Mutations in an antibody Fv directed at a bacterial nucleotidyltransferase

An aspartate on one of the target's strands marked the site studied here, lying with two other aspartates beside helices rich in aromatic and aliphatic side chains. The binder was an antibody Fv, with VH and VL each numbered sequentially. All structures and binding effects came from computation rather than measurement.

Target sequence: MTDTIRNKKQIIELLKQNDQKIKSFGVSKIGLFGSFVKNIQNKNSDIDLIVEFEEGEKSYSKFINLAFFLEELLGRKVDLLTDKSLSPHLGHYILNETEYVPL

Starting Fv: VH: EVQLVQSGRGLVRPGGSLRLSCAASGFTFSEYFMSWVRQGPGMGLEWVSTIYPDGSRTYYVDSVKGRFTISRDNSKDTLFLHMTSLRAEDTAVYYCAKMDYIDFGLHPLASWGQGTLVTVSS VL: DIVMTQSPSTLSASVGDRVTITCRASQSIIFLLAWYQQKPGKAPKLLMYKASTLHTGVPSRFSGSGSGTEFTLTISSLQTDDFATYYCQKIHFTYATFGPGTKVEIK

A model of the two together, with the target as the first chain:
């Protein structure tokens, strides 16, 4: 992946194209939020992603290897969260703005 | 009790090399990411490098890429920073630090060594 | 790369004062912020993470707030043990980006 990511559409397309690899980490859902969803990103923006894991598939090793894969795939630094890492108050706002990619 | 005990100070000339060590105890060393953070005289904190629990992946701030190497020996619970092509601006106190896994994606630097002063001067 | 800034750079205060320190990120970091306390000649100590969650053993006079690009650390009633330099840090699973620090001095 050598092209510079500039917008939400490019991120969603790459995630869809790699859905089987993403699932191989035990992921059931992946969503985009933050600046790219709001269309306020710039050339230095991190990509904000949230994932949910299949029941019983969660591990730090899978999470970290997924994060590394996503940074390589997208060519940008990635802030990777899980649904479990959200606070109840902030989580509501993040989840409401999240655009999920079908896997 | 988590303890991170670092090697003693180093004095080296510009262009020289030095290896720092950080001995860990009180936790399962091989399960945790480890980092180096430095602080120049009168300066703030600057992240330098991070290493994966199994040692398979390493990350560096741009200013030290190609010159510094982070490594670990999980059989001896020891973290290392091998520094080459040292410059005056590398003069700093170097801290080793353990990343905690509080939540996925939230890896604060929860435990720190006592620091090692590295002086690079002619 | 994300730039972290802090204000003020230095703050003079007396025991019992309410102290507020501000940290700004050049772009949204959501809630991925930690605060550290460092006393002269000592390693930093983690105070809080997730912008407002106190680390174990940190006194309740410390509190944090904010999200997105602006964050505050508040000490409700300053104690002698609190004269130190405070750093904010953008959290990531591998790297860290620190603010320049805010020194809290005795008045």
């Amino acid at each position: 992946m050598t092209d510079t990511i500039r917008n939400k559409k490019q991120i969603i397309e790459l995630l869809k194209q790699n859905d089987q690899k993403i699932k191989s980490f035990g992921v059931s859902k992946i969503g985009l939020f933050g600046s790219f969803v709001k269309n306020i990103q710039n050339k230095n923006s991190d990509i904000d992603l949230i994932v949910e894991f299949e029941e019983g598939e969660k591990s730090y090793s899978k999470f970290i290897n997924l994060a590394f894969f996503l940074e390589e795939l997208l060519g940008r630094k990635v802030d990777l969260l899980t649904d479990k890492s959200l606070s109840p108050h902030l989580g509501h706002y993040i989840l409401n703005e999240t655009e999920y990619v079908p896997l | 009790e988590v303890q991170l005990v670092q090697s003693g100070r180093g004095l080296v000339r510009p262009g020289g090399s030095l290896r720092l060590s950080c001995a860990a105890s009180g936790f399962t060393f091989s399960e945790y990411f480890m980092s180096w953070v430095r602080q120049g005289p009168g300066m703030g904190l600057e992240w330098v490098s991070t290493i994966y629990p199994d040692g398979s992946r390493t990350y560096y701030v741009d200013s030290v890429k190609g010159r510094f190497t982070i490594s670990r020996d999980n059989s001896k619970d020891t973290l290392f920073l091998h520094m080459t092509s040292l410059r005056a601006e590398d003069t700093a106190v170097y801290y080793c630090a353990k990343m905690d896994y509080i939540d996925f994606g939230l890896h604060p630097l929860a435990s720190w060594g006592q620091g090692t002063l590295v002086t690079v001067s002619s | 790369d994300i730039v972290m800034t802090q204000s003020p750079s230095t703050l003079s205060a007396s025991v019992g004062d309410r102290v507020t320190i501000t940290c700004r990120a050049s772009q949204s970091i959501i809630f991925l912020l930690a605060w550290y306390q460092q006393k002269p000649g000592k390693a930093p100590k983690l105070l809080m993470y997730k912008a407002s969650t106190l680390h174990t053993g940190v006194p309740s006079r410390f509190s944090g707030s904010g999200s997105g690009t602006e964050f505050t650390l508040t000490i409700s009633s300053l104690q002698t043990d609190d004269f130190a330099t405070y750093y904010c840090q953008k959290i990531h699973f591998t790297y860290a980006t620190f603010g320049p620090g805010t020194k809290v001095e005795i008045k």

That aspartate, target D79, shared salt bridges to VL K90 with target D46, while VH covered the helical residues Y60, F63, I64 and F68. Each variant was made from the best design so far, termed the reference, and compared with it.

VH I102P/F104L with VL T94S produced tighter predicted binding. VH L104 retained the phenylalanine's packing against target K58, Y60, F63 and T82, giving up S59. VH P102 made no lasting contact, and VL S94 grazed target E71 and K77. No single mutation could be credited, and all three entered the reference.

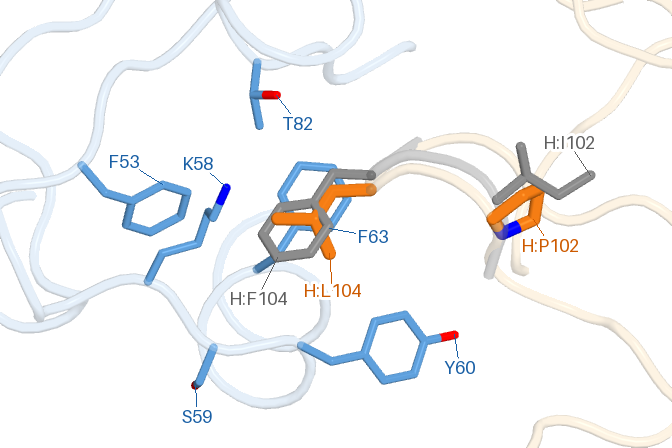
VH I102P/F104L beside target K58, Y60, F63 and T82, with old side chains in gray, new ones in orange and target residues in blue. The close-ups each come from a single predicted structure, whose polar contacts are dashed; the text counts only contacts that most of the models share.

The variant carrying VH G105Y underperformed the reference in modelled binding. The glycine had only brushed target F63 and L80; the tyrosine packed against F63 and S85, but VH L104 lost target T82. The ring may have crowded its neighbour, and glycine was kept.

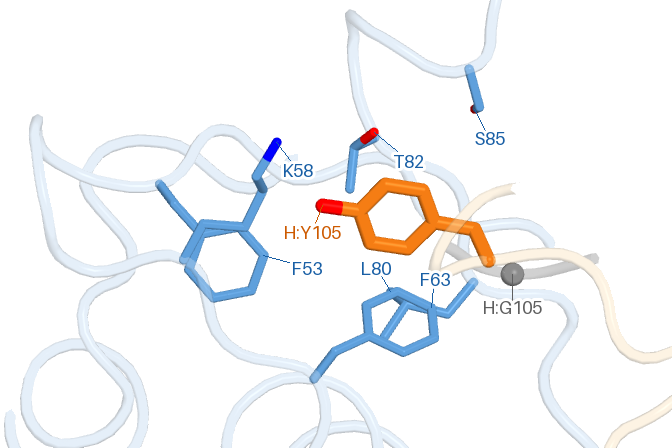
VH G105Y with target F63, L80, T82 and S85.

Following VL Y95H, computed affinity turned out lower. Both rings lay against target K77, but only tyrosine hydrogen-bonded to target D46. The shorter histidine probably could not reach the carboxylate, and the reference stood.

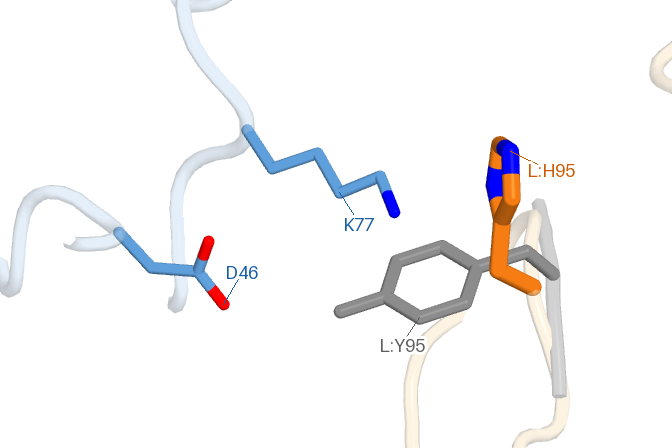
VL Y95H with target D46 and K77.

Relative to the reference, VH Y101F/L109Y with VL S94T made the Fv a poorer predicted binder. VH F101 still packed on target Y60, whereas neither VH Y109 nor VL T94 held a contact. The hydrogen bond from VL Y95 to target D46 disappeared again, which may have contributed, but the mutations could not be separated and none was retained.

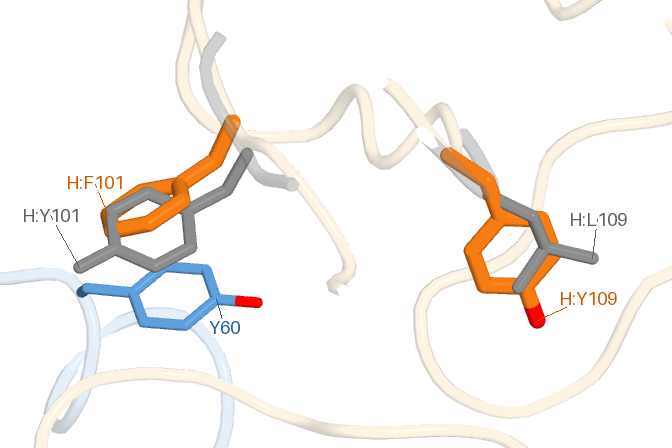
VH Y101F/L109Y with target Y60.

What VL I91M produced was stronger modelled binding. Neither residue was in steady contact with the target, so the contacts offered no explanation. An indirect effect on CDR-L3, between the contacting residues VL K90 and H92, was possible. The methionine was carried forward.

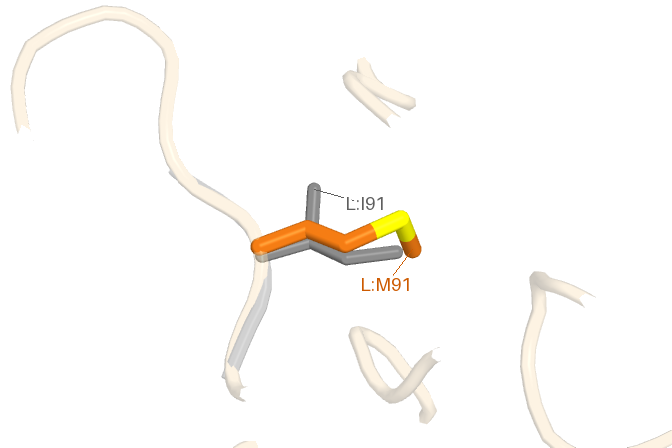
VL I91M, with no target residue near enough to be drawn.

With VH R57L, the Fv fell behind the reference in predicted binding. This CDR-H2 arginine had both packed on target F68 and hydrogen-bonded to target N65. Leucine preserved only the packing, suggesting that the polar tip mattered, and arginine stayed.

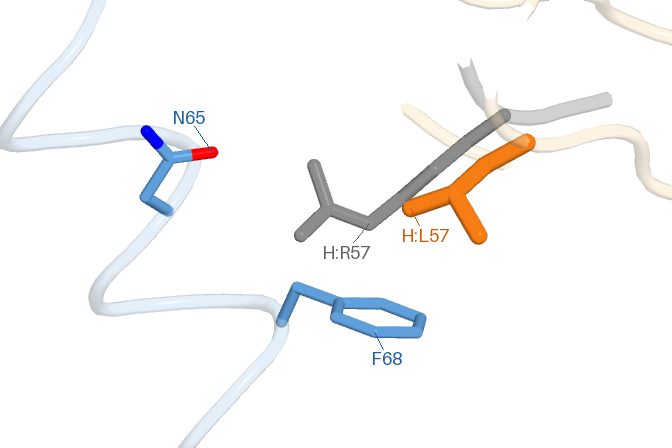
VH R57L with target N65 and F68.

Affinity after VL L32M was computed to be lower. In CDR-L1, leucine and methionine alike rested on target D79 and L81, so the contacts did not account for the decline. The branched, less flexible leucine may have fitted better, and it was kept.

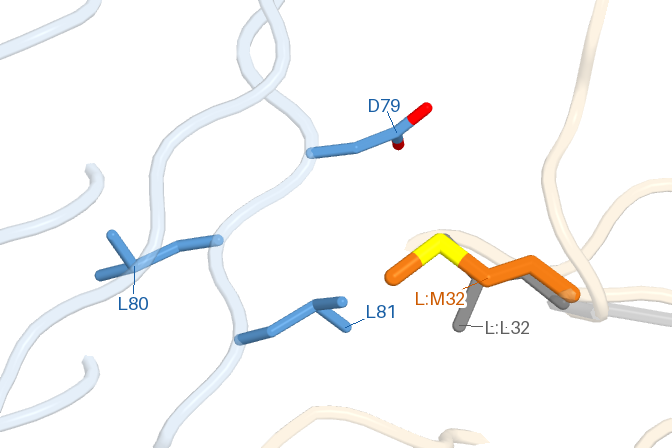
VL L32M with target D79, L80 and L81.

Compared with the reference, VH Y101E gave a weaker binder in the prediction and was discarded. Glutamate still touched target Y60, but it replaced a ring with a flexible, charged side chain that plausibly made a poorer partner for an aromatic face.

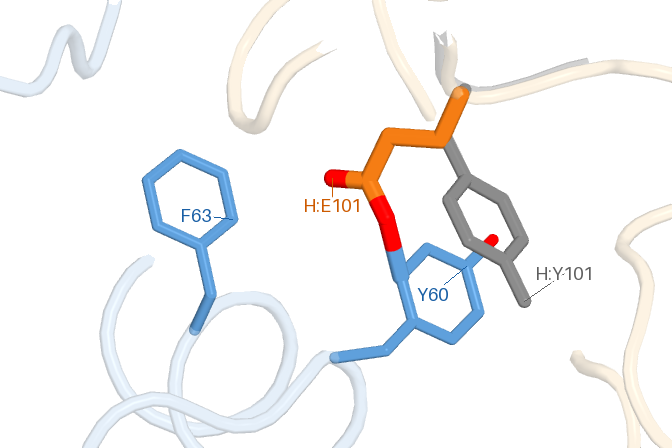
VH Y101E with target Y60 and F63.

VH Y101H resulted in tighter predicted binding and became the reference. Histidine maintained the packing on target Y60. Nearby, VH Y52 gained a hydrogen bond to the backbone of target I64, VH P53 packed on I64, and the VH L104 backbone bonded to target S85, although VL F93 left I64. The smaller ring may have let VH settle closer.

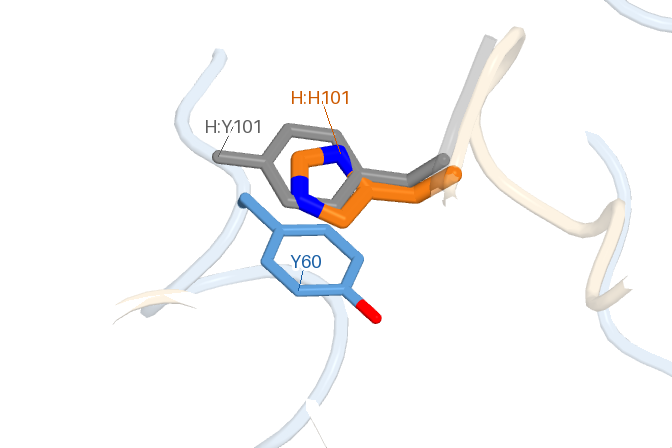
VH Y101H with target Y60.

The Fv bearing VL F93G fell far short of the reference in computed binding. The phenyl ring had lain across target A67 and E71; glycine offered only a backbone hydrogen bond to target D79. Other hydrogen bonds formed, but VH R57 lost target N65 and VL I30 lost target D48. Removing the ring apparently shifted the whole pose, so phenylalanine remained.

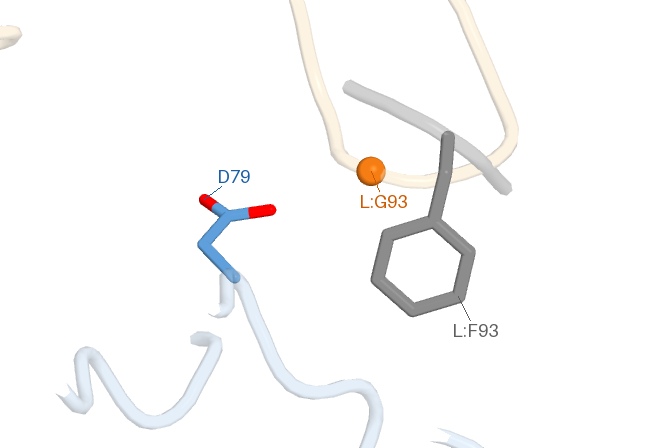
VL F93G with target D79, the old binder overlaid on the new pose.

After VL I30A, predicted affinity proved much lower. Isoleucine had packed against target F33 and D48, and alanine held neither. The hydrogen bonds from VH Y52, R57 and L104 also vanished, suggesting that this CDR-L1 side chain helped seat both chains. The mutation was dropped.

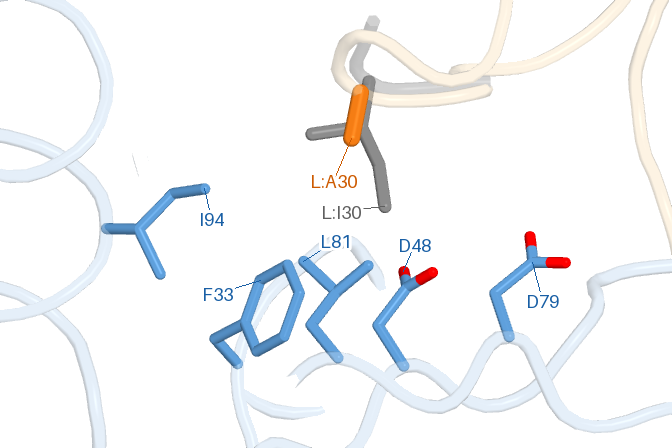
VL I30A with target F33, D48, D79, L81 and I94.

Against the reference, VH L106I made the Fv a better modelled binder and was adopted. Leucine had made no stable contact, while isoleucine lightly touched target L81 and S85, and VL K50 lost contacts with target L86 and S87. These changes hardly explained the gain; branching nearer the backbone may have steadied CDR-H3.

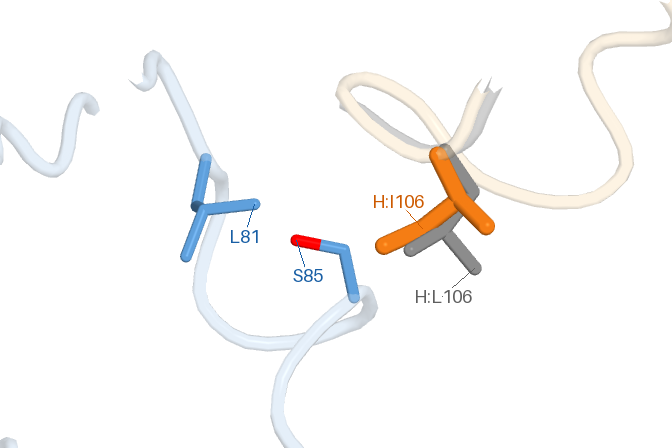
VH L106I with target L81 and S85.

What VL L32R yielded was far weaker predicted binding. Where leucine had simply packed on target D79, arginine formed salt bridges with D48 and D79, bonded to the D79 backbone and touched L81. However, VH Y52 lost its bond to target I64, VH P53 left I64, and VH D103 left target S85. As with methionine, a longer side chain seemed ill suited here, even with complementary charge, and leucine stayed.

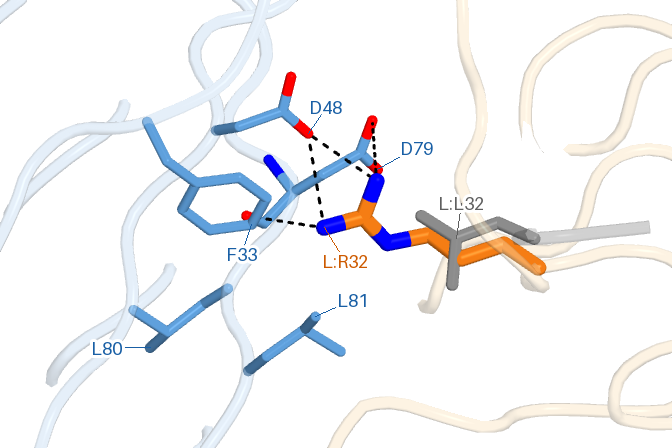
VL L32R with target D48, D79 and L81.

The variant with VH F33Y trailed the reference in computed binding and was set aside. Either ring packed on target Y60 and I64. With tyrosine, VH R57 exchanged its bond to target N65 for a salt bridge with target E72, while VH Y52 lost its bond to target I64 and VH P53 its packing there. The added hydroxyl may have displaced CDR-H2.

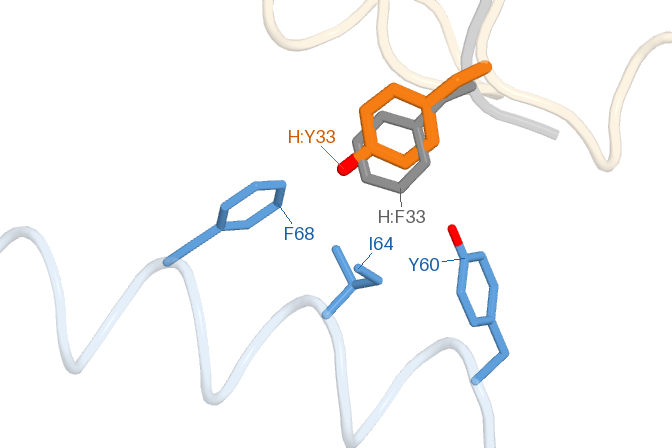
VH F33Y with target Y60, I64 and F68.

Following VH H101L with VL S52D/S94I, expected affinity was much lower. VH L101 still met target Y60, and VL position 52 stayed out of contact. VL I94 could not make the hydrogen bond that serine had by then formed with target K77, and CDR-H2 again lost contacts at target I64, along with the bond from VH R57 to N65. The loss could not be assigned to one mutation, and none was kept.

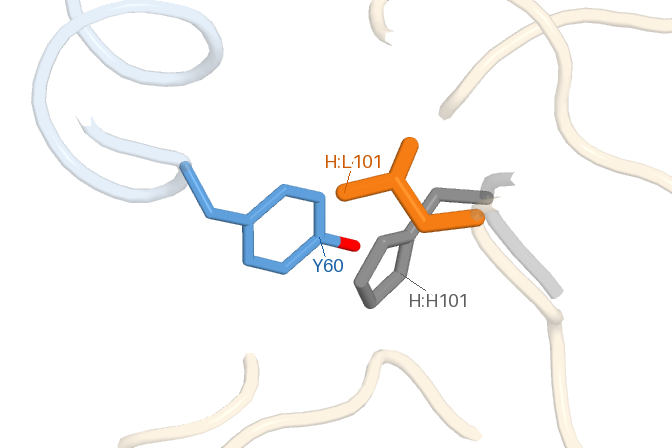
VH H101L with target Y60.

The best design therefore carried VH Y101H/I102P/F104L/L106I and VL I91M/T94S. It was predicted to bind far better than the starting Fv, with a confidently modelled interface.

Final Fv: VH: EVQLVQSGRGLVRPGGSLRLSCAASGFTFSEYFMSWVRQGPGMGLEWVSTIYPDGSRTYYVDSVKGRFTISRDNSKDTLFLHMTSLRAEDTAVYYCAKMDHPDLGIHPLASWGQGTLVTVSS VL: DIVMTQSPSTLSASVGDRVTITCRASQSIIFLLAWYQQKPGKAPKLLMYKASTLHTGVPSRFSGSGSGTEFTLTISSLQTDDFATYYCQKMHFSYATFGPGTKVEIK

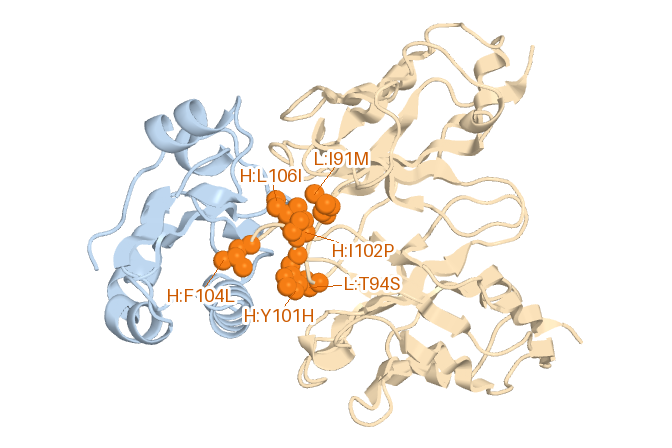
The final complex, with the target in pale blue, the Fv in pale orange and side chains differing from the start as orange spheres.

On the target's helices, the predictions favored closely fitting rings and hydrocarbon: VH F33 and H101 against Y60, VH L104 against Y60 and F63, and VL F93 across A67 and E71. They also favored a long hydrogen-bond donor, VH R57, spanning target N65 and F68. Around the aspartates, the preferred design used branched aliphatic residues, VL I30 on target F33 and D48 and VL L32 on D79, with polar pairing supplied by VL K90 and the hydroxyl of VL Y95. VL F31 covered target L81, L86, L90 and I94, although it was never varied, and the small, polar VL S94 was tested only alongside other mutations. Away from the main contacts, VL M91 and VH I106 were preferred.

The predictions weighed most heavily against truncating VL I30 or F93 and against arginine at VL 32. They also disfavored a ring at VH 105, an acid at VH 101, a hydroxyl on VH F33, and mutations that removed the bonds to target D46 or N65. New contacts, even salt bridges, did not improve predicted binding when the VH contacts around target I64 were lost with them.